Designing an antibody Fv against a Kouleothrix copper-binding protein

The target is a copper-binding protein from Kouleothrix: METEQLLVPEISCNHCVRAISDAVNALPGVQLVTVDLAGKTVRVAHDRRTDLAAIMGAINEAGYEEIAVLT

The starting Fv, with its heavy chain (HC) and light chain (LC) each numbered sequentially: VH: QVQLVQSGGEVKKPGASVKVSCKASGYAIEFLSLSWVRQAPGQGLEWMGWIYPRYGDTKYAQKVQGRVSMTIDTHTSTANMELRSLRSDDTAVYYCAKLVPHQLSSGRYYTINVWGQGTTVTVSS VL: DVVMTQSPLSLPVTLGQPASISCRSSQSLLDSEGISWLSWFQQRPGQSPRRLIYKASTRSSGVPDRFSGSGSGTDFTLKISRVEAEDVGVYYCMQSLQLPFTFGGGTKVEIK

A model of the two together, with the target as the first chain:
């Protein structure tokens, strides 16, 4: 079990939260997605069926192009 | 971290075909989507089309419709743009660029962000 | 097709001074949620384009804050607050509201 911490500065509203959650939850092996609207962060707990690159790709496809890895 | 590396330049005669390849890295293959743009010598930029295999969506600019084919081979992470029946006014630098969808309640909209280095195609008799 | 008109076509500037580039579209670039689908690209001599701004005013990562975009609907501006030598090149606006995507004719920025 691995955890990713990402800063997504474009998060601005609850629609953003839902869009990112839905996109990341569609990946295989994602156990938990927590999106913090105030902090503009995304935490993802996942197994080896996915990785950081796929998680970032899913967030990009949802329209959030700027992502920084925090850990 | 996305990188797009294109095939080398080519010289072709009128009536021939050219295939420009674009290899993507630093991006999950299942989300790869690309736009193609060309630039004639000393000229501006002209959009040629896009390919978005996740949703089976391929679109071509009307000016090249019928002469162009765009594909992505997911095994090799390589996109190909083939332009057939070449004419001298097809002389240009051809770019692949990352197409980024933005899904809104009103529809899907797009941006283009990362560009390949370009491939020069010269068509001369 | 949406026609994108840039002005000026050539912009000689003095180092350290501001520069301003205009882009006008023949149709509104607003979607129903109030987003204008307008991007700005920089093409340095001999290089491929680099995106500076998307959605009219959002700066891409790694782009210096001396670049800013403004405008909505049909009239857009790219500003460089203090021009540096590395800013030489051709600047293009692009609309991506509808197909085909179309570019402005470019503005060549030169140091005088």

All structures and binding effects described here are computed predictions, not measurements.

Problem: Estimate whether HC F31M/S33I improves, impairs or maintains binding.

Solution: It likely impairs binding, and the starting design remains the running best. HC Phe31 in CDR-H1 lies against target Leu27 and the helical Gly57, Ala58 and Glu61, while HC Ser33 has no steady contact. The mutant cannot be placed reliably on the target. A flat ring may cover those small helix residues better than flexible methionine, though either replacement could be responsible.

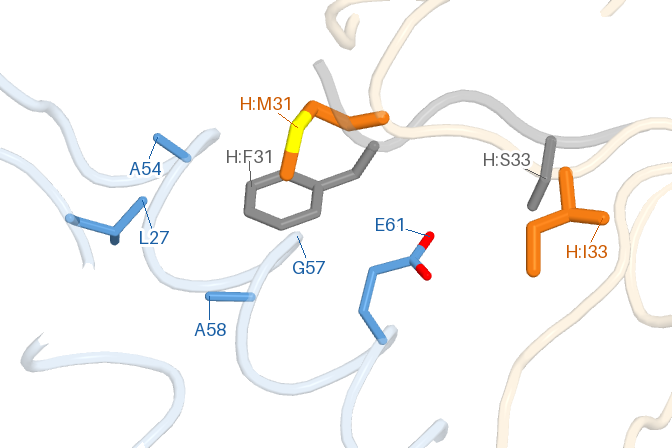
HC F31M/S33I on the earlier pose near target Leu27, Gly57, Ala58 and Glu61, with old side chains gray, new ones orange and target residues blue. These views use one predicted model apiece and draw its polar contacts as dashes; the discussion ignores those that don't recur across predictions.

Problem: Does LC S60D/S61R weaken binding?

Solution: Yes, it is predicted to. In CDR-L2, LC Ser60 grazes target Glu66, and the backbone of LC Ser61 hydrogen-bonds to it. No dependable complex emerges for the mutant. Aspartate may repel the glutamate, or the pair may reshape the loop.

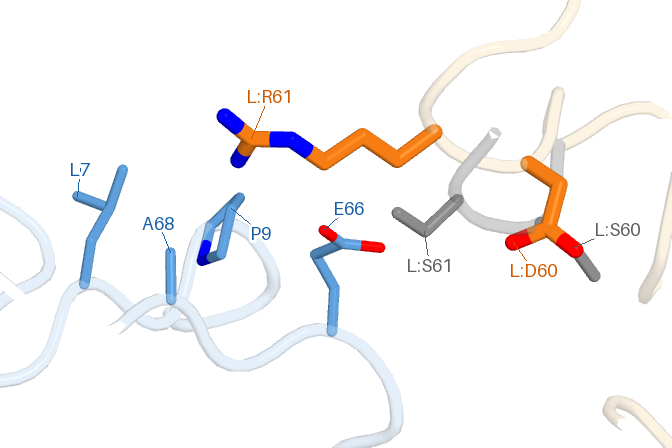
LC S60D/S61R with target Leu7, Pro9, Glu66 and Ala68.

Problem: True or false: the HC A28W/N113H mutant would outperform the running best in binding the target.

Solution: True, it is predicted to, and it becomes the running best. HC Ala28 rests on target Ala53 and Ala54, whereas tryptophan only brushes target Leu27 and Ala54. HC position 113 skims target Glu65 before and after. The pose shifts: HC Ser33 gains a hydrogen bond to target Glu61, HC Tyr52 moves its bond to that residue's backbone, and HC Pro101 meets target Gly63, while HC Phe31 leaves target Gly57 and Ala58. The benefit may come from this rearrangement, since neither new side chain touches much.

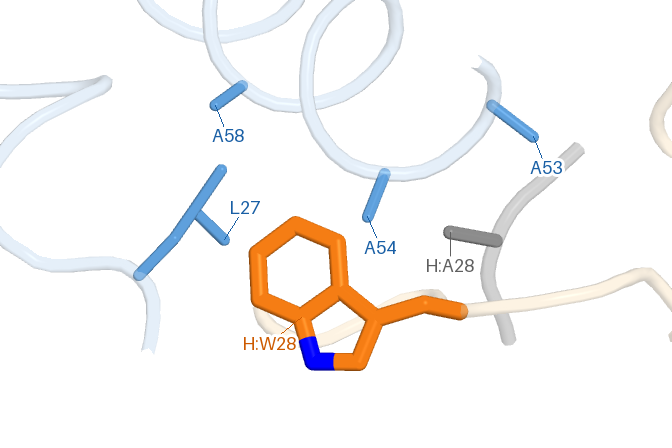
HC A28W with target Leu27, Ala53, Ala54 and Ala58.

Problem: Compare the mutant carrying HC Y52F/V100H and LC I35V with the running best: which binds more tightly?

Solution: The mutant is predicted to, and all three replacements carry forward. Lacking a hydroxyl, HC Phe52 loses the bond to the backbone of target Glu61. HC His100 lies against target Glu65 as valine did, perhaps offering a better polar match, and LC position 35 still has no steady contact. Elsewhere, HC Trp28 settles against target Thr50 and Asp51 and hydrogen-bonds to the latter, while HC Gln103 loses contact with target Tyr64. No single replacement can be credited.

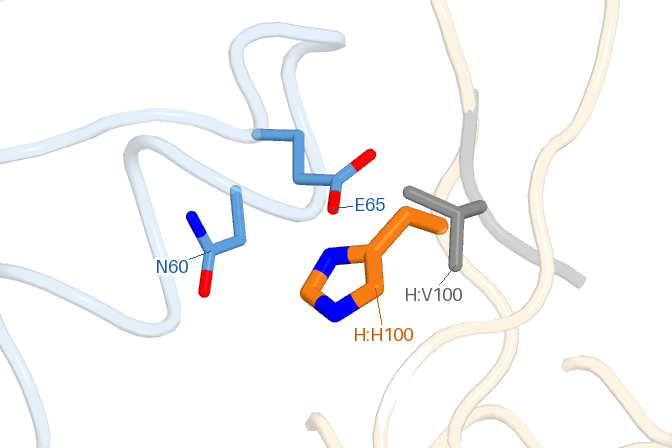
HC V100H with target Asn60 and Glu65.

Problem: Is binding diminished by HC Q103Y together with LC Y54H?

Solution: Yes, predicted binding is greatly diminished. HC Gln103 shares a backbone-to-backbone hydrogen bond with target Gly63, and the framework residue LC Tyr54 touches and hydrogen-bonds to target Glu66. The mutant's placement is uncertain. The shorter histidine may fail to reach the glutamate, and a bulky tyrosine could disturb CDR-H3.

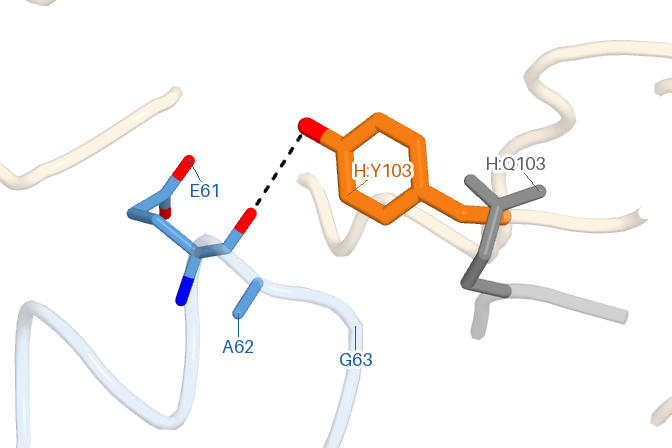
HC Q103Y with target Glu61, Ala62 and Gly63.

Problem: Estimate whether HC R108L with LC T58D improves, impairs or maintains binding.

Solution: It likely impairs binding severely, leaving no trustworthy pose. HC Arg108 hydrogen-bonds to the backbone of target Glu61, which a leucine side chain cannot do. LC Thr58 has no steady contact, but both replacements make the Fv more negative, plausibly a poor match for this acidic site.

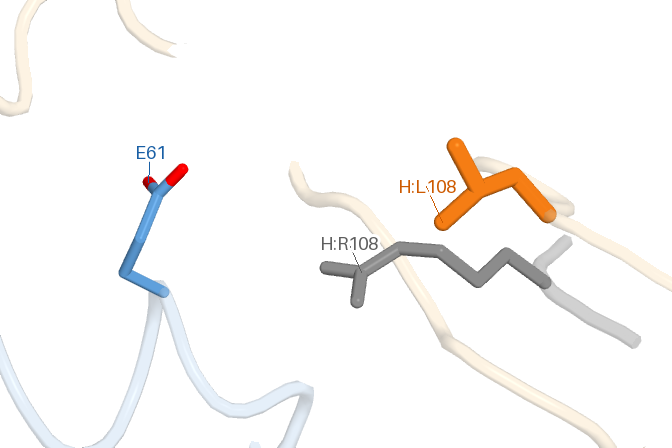
HC R108L with target Glu61.

Problem: Does HC S33P/H113R with LC S32D weaken binding?

Solution: Yes, the predicted loss is large, and the new contacts cannot be defined. HC Ser33 hydrogen-bonds to target Glu61, HC His113 grazes target Glu65, and LC Ser32 has no lasting partner on the target. Proline removes a hydroxyl and constrains the backbone, so it is a reasonable suspect among the three.

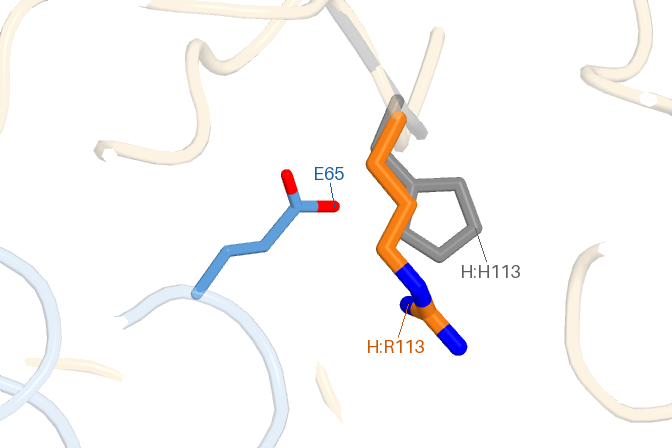
HC H113R on the earlier pose, with target Glu65.

Problem: True or false: HC H100Y/P101Y/R108N would outperform the running best in binding.

Solution: False, it is predicted to underperform badly. HC His100 sits against target Glu65 and HC Pro101 against target Glu61, whose backbone bonds to HC Arg108. The mutant finds no convincing pose. Two tyrosines may crowd CDR-H3 just as it loses proline's rigidity and arginine's reach.

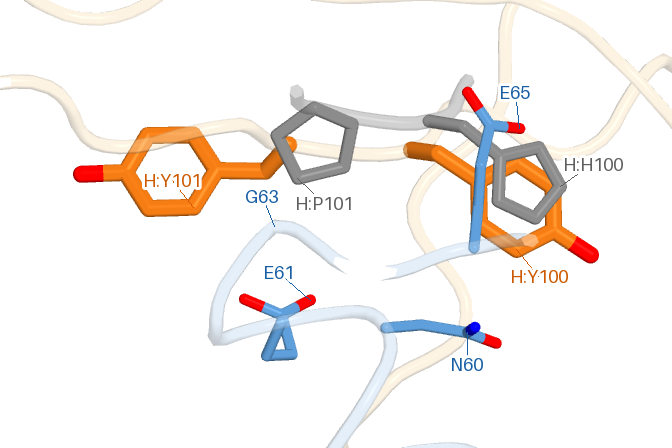
HC H100Y/P101Y with target Asn60, Glu61, Gly63 and Glu65.

Problem: Which binds more tightly, the running best or the mutant with HC W28A/T111S and LC L30V?

Solution: The running best does, by a wide predicted margin. HC Trp28 covers target Thr50, Asp51 and Ala54 and hydrogen-bonds to the aspartate; alanine offers neither the surface nor the ring NH. HC Thr111 bonds to target Glu65, and LC Leu30 has no steady contact. Since serine keeps a hydroxyl, the lost tryptophan seems the likelier cause, but there is no reliable mutant complex to inspect.

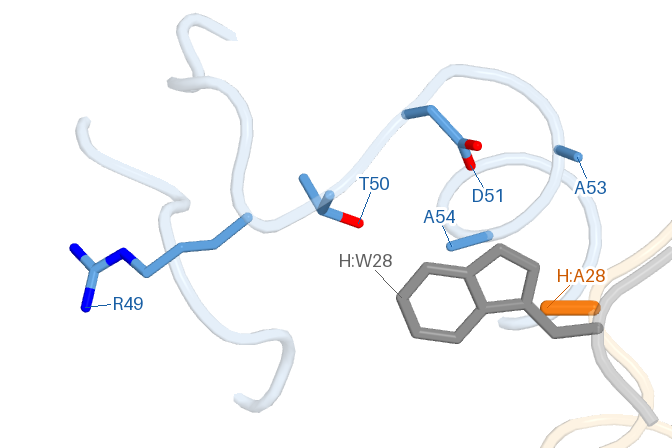
HC W28A with target Thr50, Asp51 and Ala54.

Problem: Is binding diminished in the HC W28V/H100V/Q103H mutant?

Solution: Yes, modelled binding falls sharply, with no clear pose. Valine probably cannot span the target patch under HC Trp28, and its side chain cannot bond to target Asp51. The other replacements alter HC His100 beside target Glu65 and HC Gln103 beside target Gly63, so the blame cannot be divided.

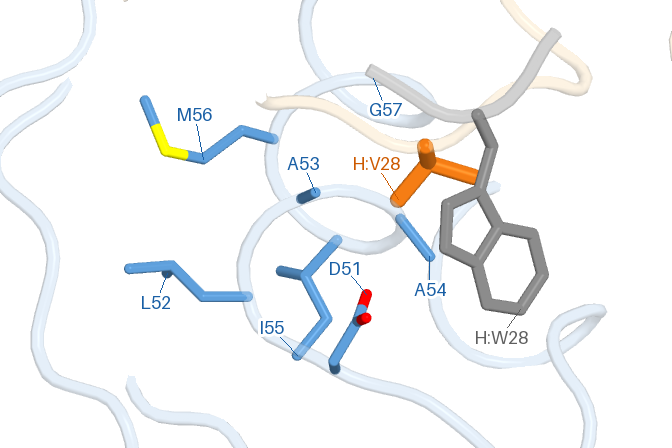
HC W28V on the earlier pose, with target Asp51 through Gly57.

Problem: Estimate whether HC H100R/R108I with LC R59H improves, impairs or maintains binding.

Solution: It likely impairs binding greatly, and the mutant's position is unresolved. Arginine would complement target Glu65 in charge, but may not fit where HC His100 sits. Isoleucine meanwhile cannot copy the side-chain bonding of HC Arg108, the partner of target Glu61's backbone. LC Arg59 has no steady contact, though its charge could matter.

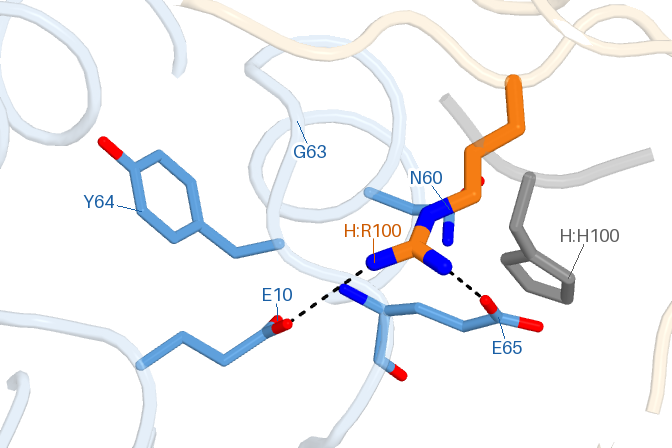
HC H100R with target Glu10, Asn60, Gly63, Tyr64 and Glu65.

Problem: Does HC F31E/H100E weaken binding?

Solution: Yes, it is expected to weaken it greatly. In the running best, HC Phe31 covers target Leu27, Ala54, Gly57, Ala58 and Glu61, and HC His100 meets target Glu65. No credible complex is found, probably because one carboxylate would face a mostly nonpolar patch and the other a like charge.

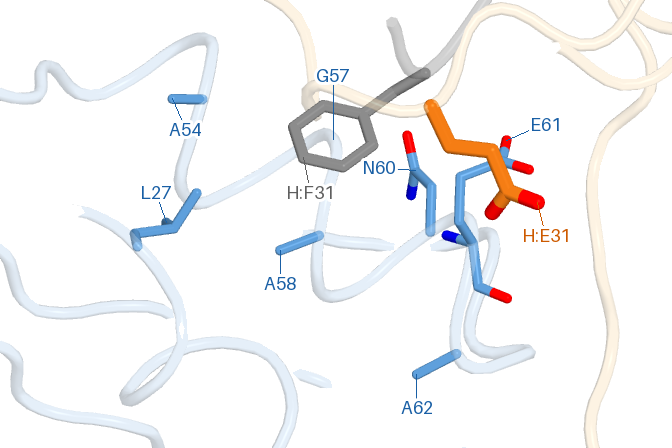
HC F31E on the earlier pose, with target Leu27, Ala54, Gly57, Ala58 and Glu61.

Problem: True or false: HC Y27T/W28N/F31R would bind better than the running best.

Solution: False, it is predicted to bind far worse and has no settled pose. HC Tyr27 lies on target Gly57 and Asn60 and hydrogen-bonds to the latter, while HC Trp28 and Phe31 cover the adjoining surface. Exchanging all three rings for polar or charged side chains presumably strips away the packing along the helix.

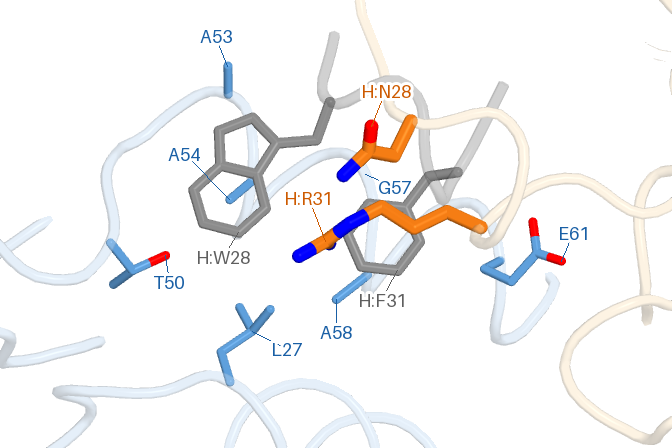
HC W28N/F31R with target Leu27, Thr50, Ala54, Gly57 and Glu61.

Problem: Compare HC Y55T/T58I with the running best: which binds more tightly?

Solution: The mutant is predicted to, and it becomes the running best. In CDR-H2, HC Tyr55 only brushes target Glu61, and threonine there makes no steady contact. HC position 58 has none before or after. The contacts do not explain the gain.

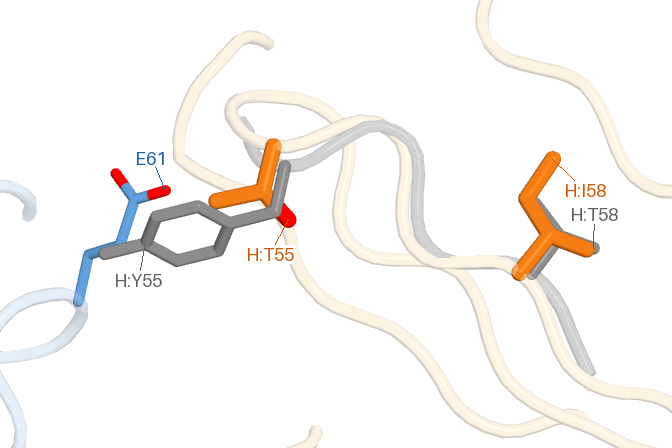
HC Y55T/T58I with target Glu61.

Problem: Is binding diminished in the HC W28A/R54K mutant?

Solution: Yes, computed binding is much diminished. HC Trp28 spans target Pro28, Thr50, Asp51 and Ala54 and bonds to the aspartate. Alanine instead rests on target Ala53 and Ala54, with a backbone hydrogen bond to the former. In the shifted pose, HC Tyr27 and Lys98 gain contacts around target Asn60, but HC Phe31, Pro101 and His102 lose theirs with target Glu61, Gly63 and Glu10, respectively. HC R54K keeps its charge and has no steady contact either way, which points to the tryptophan without proving it.

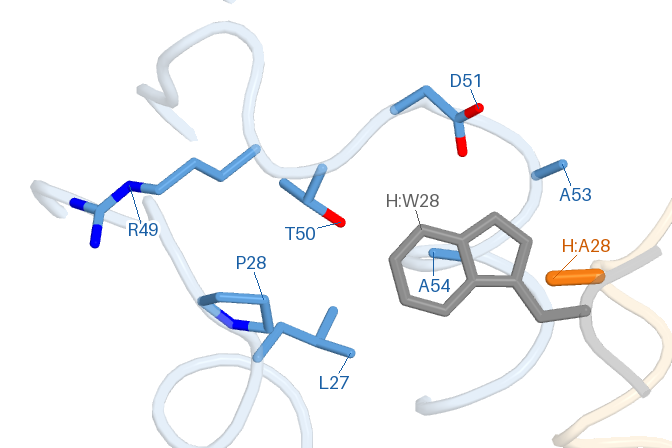
HC W28A with target Pro28, Thr50, Asp51, Ala53 and Ala54.

Problem: Estimate whether HC E30R/T55G/H102K improves, impairs or maintains binding.

Solution: It likely impairs binding severely, despite new salt bridges. HC Arg30 pairs with target Asp51 and touches target Ala54, where glutamate had no steady contact. HC Lys102 forms salt bridges in place of histidine's hydrogen bonds to target Glu10 and Glu65, and HC position 55 stays unengaged. However, HC Trp28 leaves target Thr50, and HC Pro101 and Gln103 lose their hold on target Gly63, which the lysine now contacts. Those losses, or the cost of pulling charges out of water, may outweigh the gains.

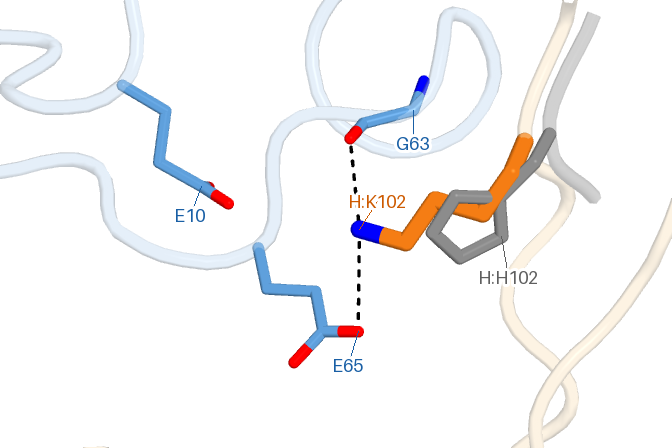
HC H102K with the old binder laid onto the new pose, beside target Glu10, Gly63 and Glu65.

The overall best design carries HC A28W/Y52F/Y55T/T58I/V100H/N113H and LC I35V: VH: QVQLVQSGGEVKKPGASVKVSCKASGYWIEFLSLSWVRQAPGQGLEWMGWIFPRTGDIKYAQKVQGRVSMTIDTHTSTANMELRSLRSDDTAVYYCAKLHPHQLSSGRYYTIHVWGQGTTVTVSS VL: DVVMTQSPLSLPVTLGQPASISCRSSQSLLDSEGVSWLSWFQQRPGQSPRRLIYKASTRSSGVPDRFSGSGSGTDFTLKISRVEAEDVGVYYCMQSLQLPFTFGGGTKVEIK

It is predicted to bind far better than the start, with moderate confidence in the modelled interface.

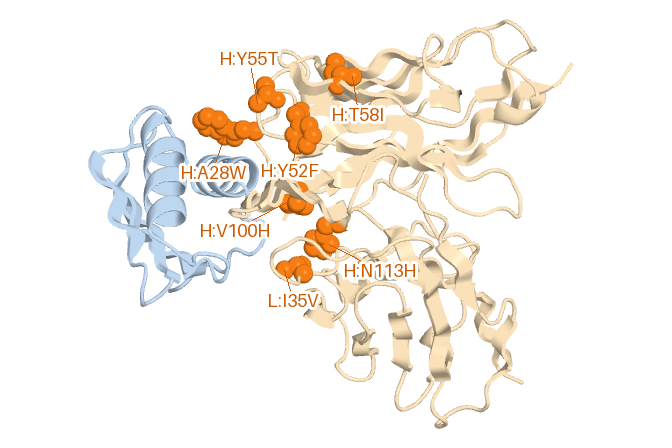
The final complex, with the target pale blue, the binder pale orange and side chains that differ from the start as orange spheres.

The predictions favor aromatic side chains along the target helix and its neighboring loops: HC Tyr27 at target Gly57 and Asn60, HC Phe31 over target Leu27 and the small helix residues, and HC Trp28, which combines broad packing with a bond to target Asp51.

Around the target's glutamates, they favor hydrogen-bond donors and well-placed positive charges. HC His100, His102 and Thr111 and LC Arg51 surround target Glu65. HC His102 and LC Lys55 engage target Glu10, and LC Tyr54 and Lys55 engage target Glu66. HC Pro101, the backbone of HC Gln103 and the long HC Arg108 hold the stretch from target Glu61 to Gly63.

Because every mutant combines replacements, these preferences are inferences. The predictions argue against shrinking the CDR-H1 rings, putting acidic residues near the target's carboxylates, crowding CDR-H3 or removing HC Arg108, and against adding salt bridges at the expense of existing packing and backbone hydrogen bonds.